Designing an antibody Fv against a bacterial DUF3892 domain

How can antibody loops cover a surface that mixes oily side chains with charges of both signs? This site on a bacterial DUF3892 domain-containing protein offers tryptophans, an alanine-rich helix, an arginine and aspartates. Burying nonpolar surface is favorable, but polar groups need partners to replace the water they lose. All structures and binding effects here are computed, and none has been tested experimentally.

Target: MADARVTCISKPNPQSPHEHITHLGNPAADWMWTREQVIQSIDAKTNTFYVLDPSTGKRADIGVVRDAGKAPYLRTHADGRWNNNLLALNQCPL

Starting design: VH: EVQLQQFGAELVKPGASVKISCKASGYTFTDYNMDWVKQSHGKSLEWIGDIDPVDGDTVYNQKFKGKATLTVDKSSSTAYMELRSLTSEDTAIYYCARKKGSGLDHWGQGTSVTVSS VL: DIVMTQSPSSLSVSAGEKVTMSCKSSQSIYKDVPQADLLAWYQQKPGQPPKLLISGASKRASGVPDRFTGSGSGTDFTLTISSVQAEDLAVYYCQNNKDRRGTFGAGTKLELK

Here is the predicted structure of the unmutated complex.
Amino acid sequence: MADARVTCISKPNPQSPHEHITHLGNPAADWMWTREQVIQSIDAKTNTFYVLDPSTGKRADIGVVRDAGKAPYLRTHADGRWNNNLLALNQCPL
Amino acid sequence: EVQLQQFGAELVKPGASVKISCKASGYTFTDYNMDWVKQSHGKSLEWIGDIDPVDGDTVYNQKFKGKATLTVDKSSSTAYMELRSLTSEDTAIYYCARKKGSGLDHWGQGTSVTVSS
Amino acid sequence: DIVMTQSPSSLSVSAGEKVTMSCKSSQSIYKDVPQADLLAWYQQKPGQPPKLLISGASKRASGVPDRFTGSGSGTDFTLTISSVQAEDLAVYYCQNNKDRRGTFGAGTKLELK
């Protein structure tokens, strides 16, 4: 089981919401996974994923959001609340 | 364009301490861990430790615990290594190197530390 | 700690010959994220810092000639130079990088006859 830091995301536009994130990655650790791979890994409890705030070092874990009738997507949470730390990440390199 | 700048030489006396700097440029300093590597003249590479520049968290080779202290200054994109209680066994070239995935993809030119008795 | 054992300690070959060298880890260095063996190979020429040749056991770094090939998995790794050239005279090191612990092998010195 790995505890993997995410440092980049892929989405179509800077204004794209969490639901439009297609990839999560860490170029410094040489990986980029599809959101489906990350969701599958979280659901299977094989790996955990998180974001760090580079200025404070504070951690936010990545979880799966499941709204009835909609495709699941990924979002960060801390202190029992969802937050937007995942959206603040830079675009993954192509 | 990634560069790791180290100064070339330090001459120090036994028992003293030295602090070596490694100035990073050409990339986002907080995205990559920095490793430090020792090489005595004519000898193999020895890994000293790794520092995460986000929070200053370190992992050390057990051989260098108590000898080396790794720090960073995020505002200047500079990594530091302090060597304490120097002896002749500490005479070596010391490299900083950026960690990317499973490898150290950029290296400083090294700082030669000479401990004269 | 993971121990990296390189063999042989030195090789002497003629230009144009194929060279192989071994690196063995004391335990697996595979990680599920990024689904790779966290092994690197370096070339160090006299008076220079090391240069990354291979990461992820088999991924050639940018600018490294095709004659350099990394292979192996689990605990047994090999660096191959398909046709040795004069500029390949160097010491070659392997390094594990699992769990932020970047331990090196002792090196294999390549000499030309």

Binder residues are marked VH or VL and numbered sequentially along each chain; unmarked residues belong to the target. Initially, VL CDR1 lies against Trp31 and Trp33, VH CDR2 against Leu52 and Pro54, and VH CDR3 against Pro27, Ala28 and Asp30. Each variant is built on and compared with the working design, the best so far.

Problem: What do VL Val33→Phe and VL Gln35→Lys, both in CDR1, do?

Solution: This variant is expected to be a stronger binder and becomes the working design. VL Phe33 keeps valine's contacts with Ala2, Ala4, Trp31, Trp33 and Asn47 and adds Phe49, plausibly covering more nonpolar surface. VL Lys35 loses glutamine's contact with Trp33. Elsewhere, VH Thr30 engages Arg5 and Pro54, and VH Asp31 forms a salt bridge with Arg5.

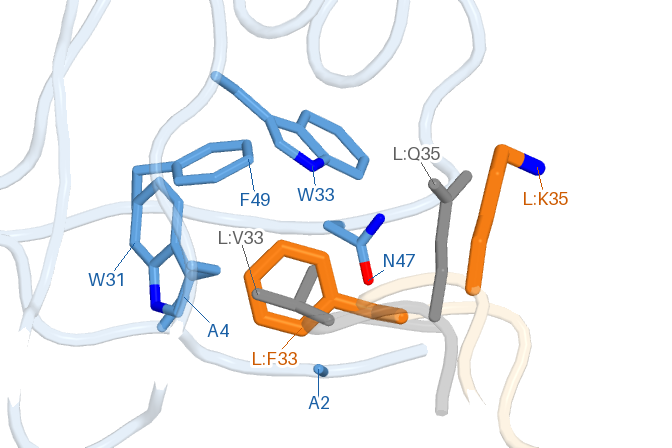
VL Val33→Phe and Gln35→Lys near Trp31, Trp33 and Phe49, with old side chains gray, new ones orange and target residues blue. Only one of the repeated predictions is pictured each time, with dashes for its possible hydrogen bonds; the text counts only contacts that most of the models share.

Problem: How does VH Asp31→Lys in CDR1 fare with VH Lys99→Thr and Gly101→Asp in CDR3?

Solution: A much weaker binder is expected, with no reliable bound model. Lysine would put like charge beside Arg5, while aspartate may disturb the backbone hydrogen bond from VH Gly101 to Ala28. VH Lys99 only grazed Ala28.

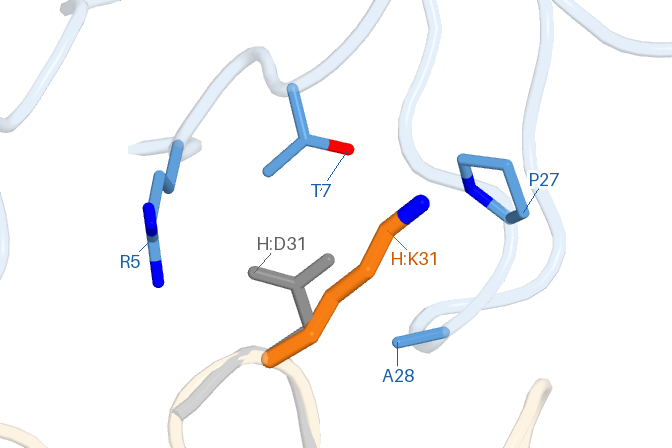
VH Asp31→Lys near Arg5, overlaid on the working design's pose.

Problem: What follows from VL Lys31→Glu and Phe33→Ile?

Solution: Expected binding is about the same, and neither is kept. VL Ile33 holds the aromatic patch but releases Ala2 and Ala4; VL position 31 makes no steady contact either way. Gains, including a hydrogen bond from VL Asp32 to Asn47, may offset losses such as the Arg5 salt bridge.

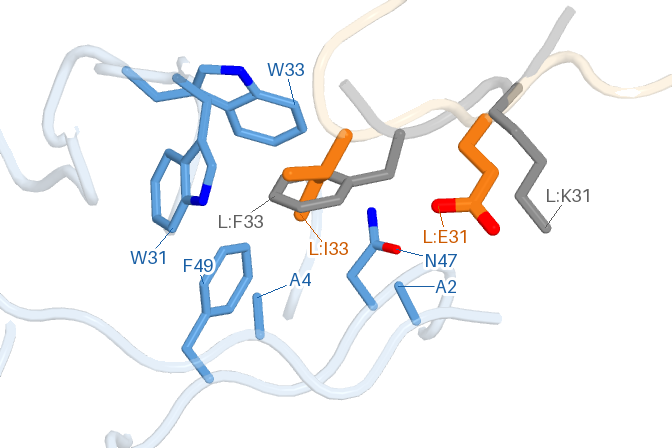
VL Phe33→Ile and Lys31→Glu, with Trp31, Trp33 and Phe49.

Problem: What about VH Gly101→Lys with VL Phe33→Tyr?

Solution: The variant is expected to bind far more weakly, and its placement is uncertain. Lysine may crowd the backbone approach to Ala28, or tyrosine's hydroxyl may lack a partner in the largely nonpolar patch.

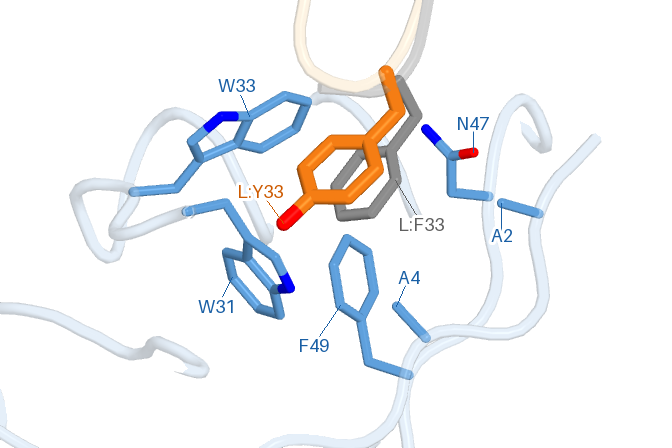
VL Phe33→Tyr near Trp31 and Trp33, overlaid on the working design's pose.

Problem: How does VL Phe33→Ile pair with VL Lys35→Arg?

Solution: Little change in binding is expected, so the working design stays. Isoleucine again releases the two alanines, VL Arg35 rests on Trp33, and VL Asp32 bonds to Asn47, but the Arg5 salt bridge disappears. The patch seems to accept a branched aliphatic side chain as well as a ring.

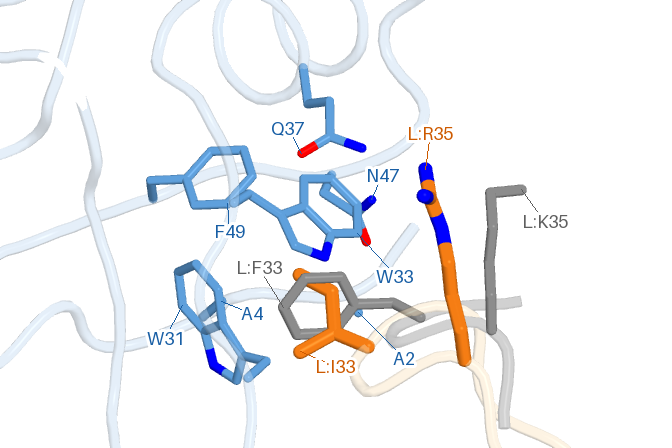
VL Phe33→Ile and Lys35→Arg near Trp31, Trp33 and Phe49.

Problem: What happens with VH Asp31→Trp and Lys100→Val?

Solution: Predicted binding falls sharply, and no dependable pose emerges. Neutral replacements cannot form the salt bridges from VH Asp31 to Arg5 or from VH Lys100 to Asp30. Valine also lacks the amine that hydrogen-bonds to the Pro27 backbone.

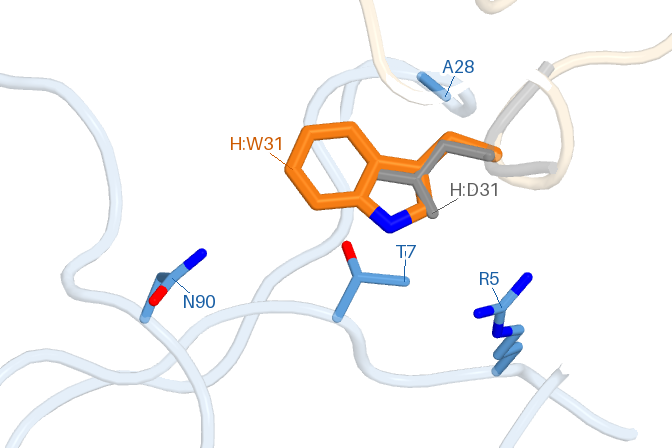
VH Asp31→Trp near Arg5, overlaid on the working design's pose.

Problem: How do VH Tyr32→Pro, VL Phe33→Trp and VL Pro34→Ala combine?

Solution: They are expected to give a far weaker binder, whose position is unresolved. Proline removes the VH CDR1 ring that leans on Ala28, and tryptophan may overfill the aromatic patch. VL Pro34 only brushed Trp31 and Trp33 but may shape its loop.

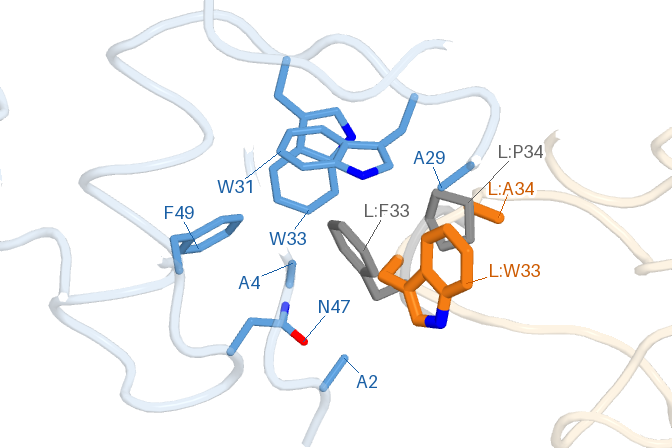
VL Phe33→Trp and Pro34→Ala near Trp31 and Trp33, overlaid on the working design's pose.

Problem: What is the effect of VH Val54→Gln in CDR2 with VH Lys100→Leu?

Solution: Much weaker binding is expected, without a trustworthy complex. Glutamine brings a polar amide where valine met nonpolar Leu52 and Pro54. Leucine could still touch Ala28 but cannot supply lysine's charge or side-chain hydrogen bond.

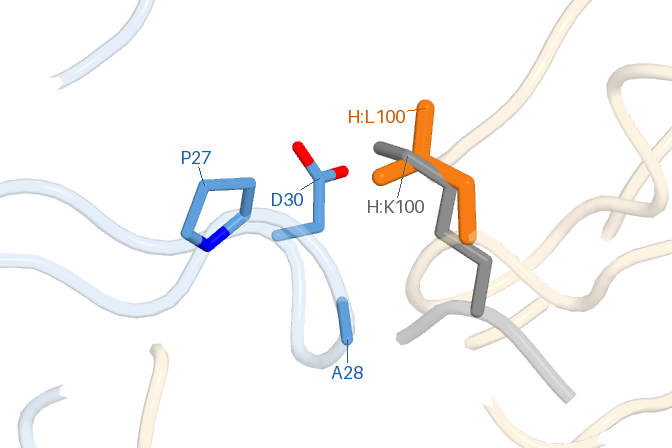
VH Lys100→Leu beside Pro27, Ala28 and Asp30.

Problem: What comes of VH Asp55→His, VL Phe33→Ile and, in VL CDR2, Ala61→Gln?

Solution: A stronger binder is expected, and all three carry forward. Where aspartate had no steady contact, VH His55 lies against Leu52 and Gly57 and hydrogen-bonds to the Gly57 backbone. VL Ile33 packs as in earlier variants, VL Asp32 bonds to Asn47, and VL Lys35 reaches Trp33. VL position 61 stays off the interface. Histidine is the likeliest contributor, though it is not tested alone.

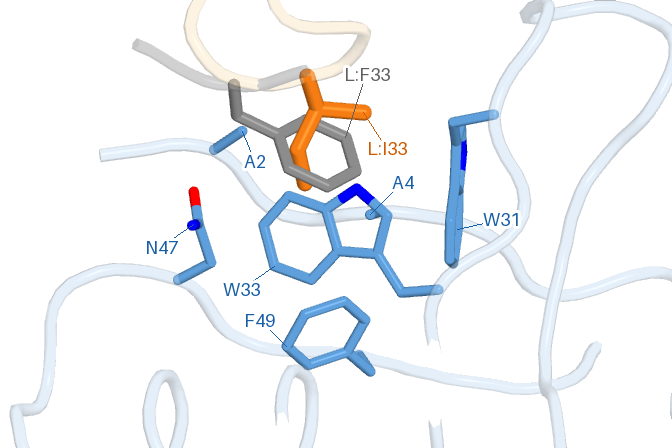
VL Phe33→Ile among Trp31, Trp33, Asn47 and Phe49.

Problem: What do VH Thr30→Ala and VL Pro34→Tyr do?

Solution: This variant is expected to be a much weaker binder. VH Ala30 loses threonine's backbone hydrogen bond to Arg5 and its packing against Pro54, and the neighboring salt bridge goes too. VL Tyr34 trades Trp31 for Ala29. Extra VL Ile33 contacts apparently cannot compensate.

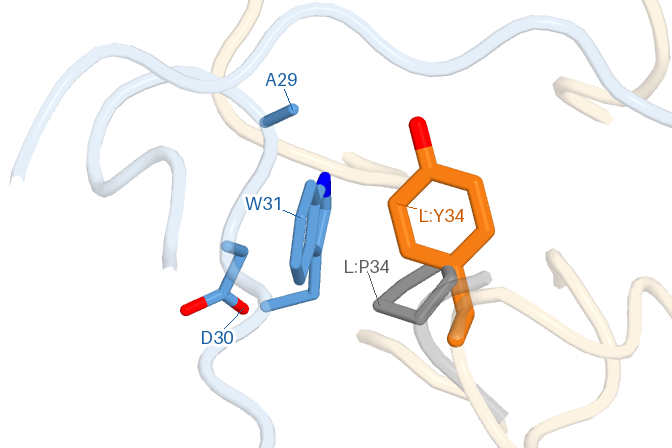
VL Pro34→Tyr near Ala29, Asp30 and Trp31.

Problem: How do VH Asp31→Glu and Gly101→Pro fare?

Solution: Expected binding drops steeply, with no convincing pose. Glutamate keeps the charge facing Arg5, at greater reach. Proline is the likelier culprit, since it restricts the backbone and has no amide hydrogen, potentially disrupting the bond to Ala28.

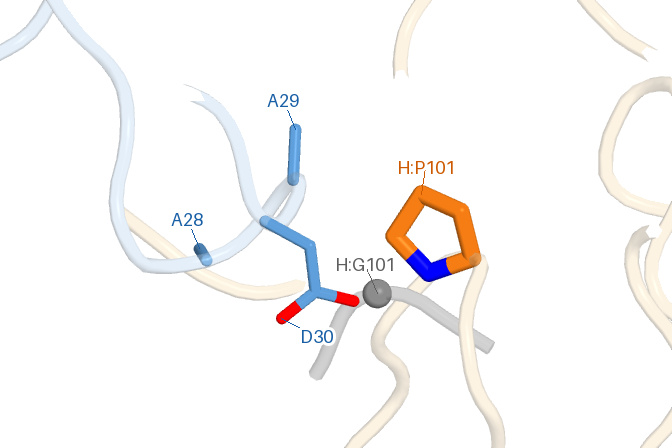
VH Gly101→Pro beside Ala28, Ala29 and Asp30.

Problem: What if VH Lys100→Leu accompanies VH Ser102→Ile?

Solution: The pair is expected to make a far weaker binder, and modeling cannot place it reliably. VH Ser102 only skimmed Asp30. Two oily side chains would now sit near that carboxylate, probably leaving it without a partner.

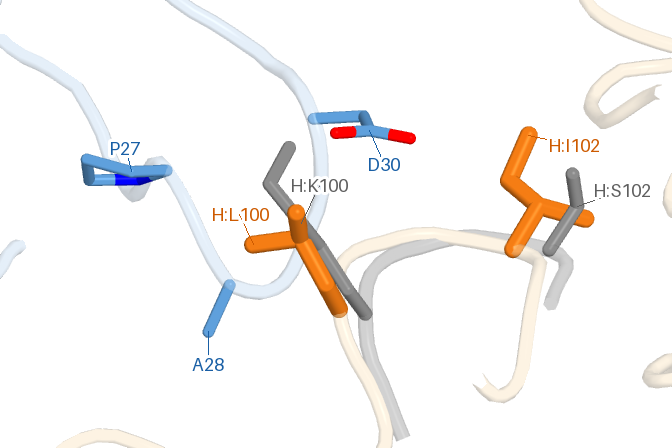
VH Lys100→Leu and Ser102→Ile near Pro27 and Asp30, overlaid on the working design's pose.

Problem: What results from VH Asp52→Glu in CDR2 and VL Lys31→Glu?

Solution: This is expected to be a much stronger binder and becomes the working design. VH Glu52 just grazes Leu52, where aspartate had no steady contact, and VL position 31 still has none. These contacts do not explain the gain.

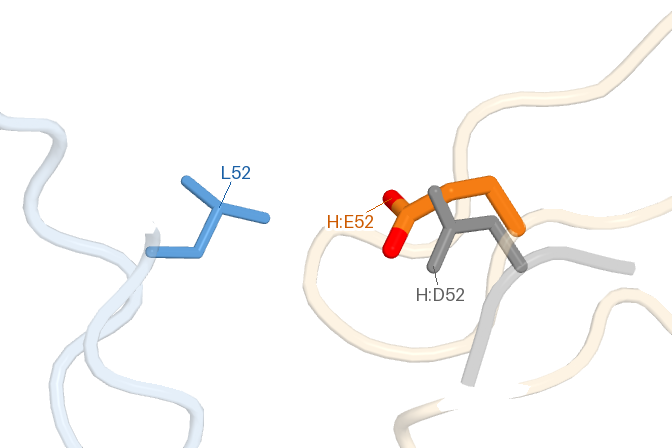
VH Asp52→Glu beside Leu52.

Problem: What about VH His55→Leu, VH Gly101→Trp and VL Pro34→Gln?

Solution: A far weaker binder is expected. VH Leu55 keeps histidine's packing but loses its hydrogen bond to Gly57. VH Trp101 retains the Ala28 bond, and both it and VL Gln34 engage Ala29. However, VH Lys100 loses its Pro27 bond, and Arg5 switches from VH Asp31 to VH Glu52. The added bulk may displace the loops.

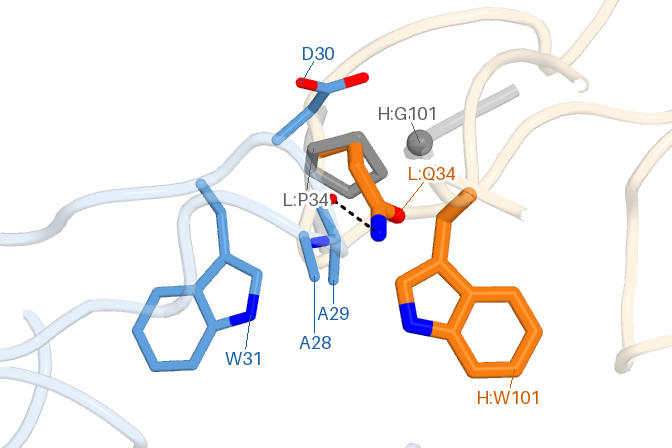
VH Gly101→Trp and VL Pro34→Gln near Ala28, Ala29 and Asp30.

Problem: How do VH Tyr32→Phe and Glu52→Arg compare?

Solution: Predicted binding is much weaker. Phenylalanine preserves the Ala28 contact. VH Arg52 gains a hydrogen bond to Tyr50, but VH His55 loses its Gly57 bond and VH Thr30 leaves Pro54. The charge reversal may unsettle these neighbors, though the missing hydroxyl could also matter.

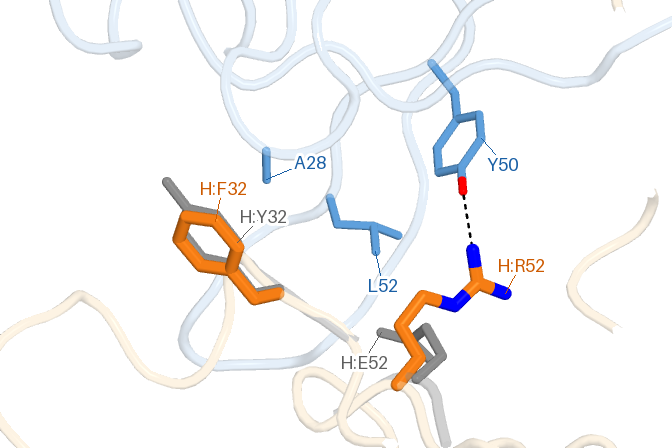
VH Tyr32→Phe and Glu52→Arg, with Ala28, Tyr50 and Leu52.

Problem: What do VH Asp31→Gly, VH Gly101→Ala and VL Pro34→Arg produce?

Solution: The variant is expected to be a far weaker binder. VH Gly31 forfeits the Arg5 salt bridge. VH Ala101 keeps the Ala28 bond and touches Asp30, and VL Arg34 bonds to the Ala29 backbone. Yet VH Lys100 again loses its Pro27 bond, suggesting that new contacts around this helix cost existing ones.

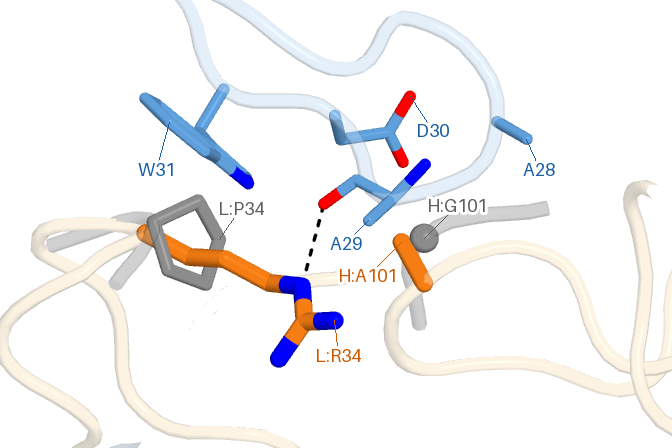
VH Gly101→Ala and VL Pro34→Arg near Ala28, Ala29 and Asp30.

The best design overall carries VH Asp52→Glu and Asp55→His with VL Lys31→Glu, Val33→Ile, Gln35→Lys and Ala61→Gln. It is expected to be a much stronger binder than the starting design, and its interface is modeled with confidence.

Final design: VH: EVQLQQFGAELVKPGASVKISCKASGYTFTDYNMDWVKQSHGKSLEWIGDIEPVHGDTVYNQKFKGKATLTVDKSSSTAYMELRSLTSEDTAIYYCARKKGSGLDHWGQGTSVTVSS VL: DIVMTQSPSSLSVSAGEKVTMSCKSSQSIYEDIPKADLLAWYQQKPGQPPKLLISGASKRQSGVPDRFTGSGSGTDFTLTISSVQAEDLAVYYCQNNKDRRGTFGAGTKLELK

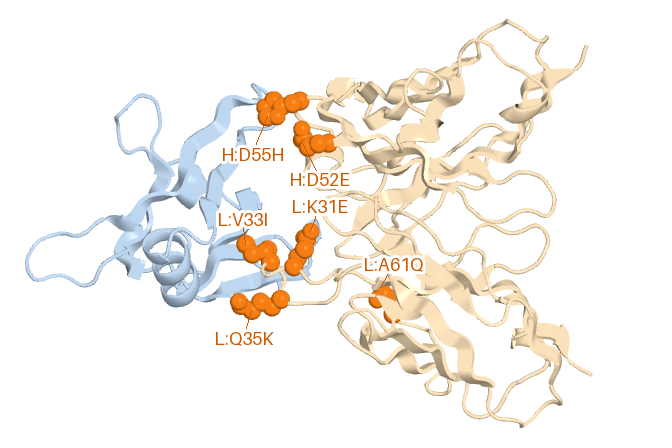
The whole final complex, with target pale blue, binder pale orange and side chains that differ from the start as orange spheres.

The predictions favor isoleucine or phenylalanine at VL 33 against Trp31, Trp33 and Phe49, flanked by VL Asp32 bonding to Asn47 and VL Lys35 resting on Trp33. They favor complementary charges, VH Asp31 for Arg5 and VH Lys100 for Asp30, and a ring at VH 32 against Ala28. Around Leu52, Pro54 and Gly57, they favor VH Thr30, nonpolar VH Val54 and hydrogen-bonding VH His55. Glutamates at VH 52 and VL 31 are favored together, for unclear reasons.

They argue against nonpolar residues at VH 100, positive charge at VH 31 or 52, and replacing VH Gly101 or VL Pro34. Because mutations always come in groups, each preference remains an inference.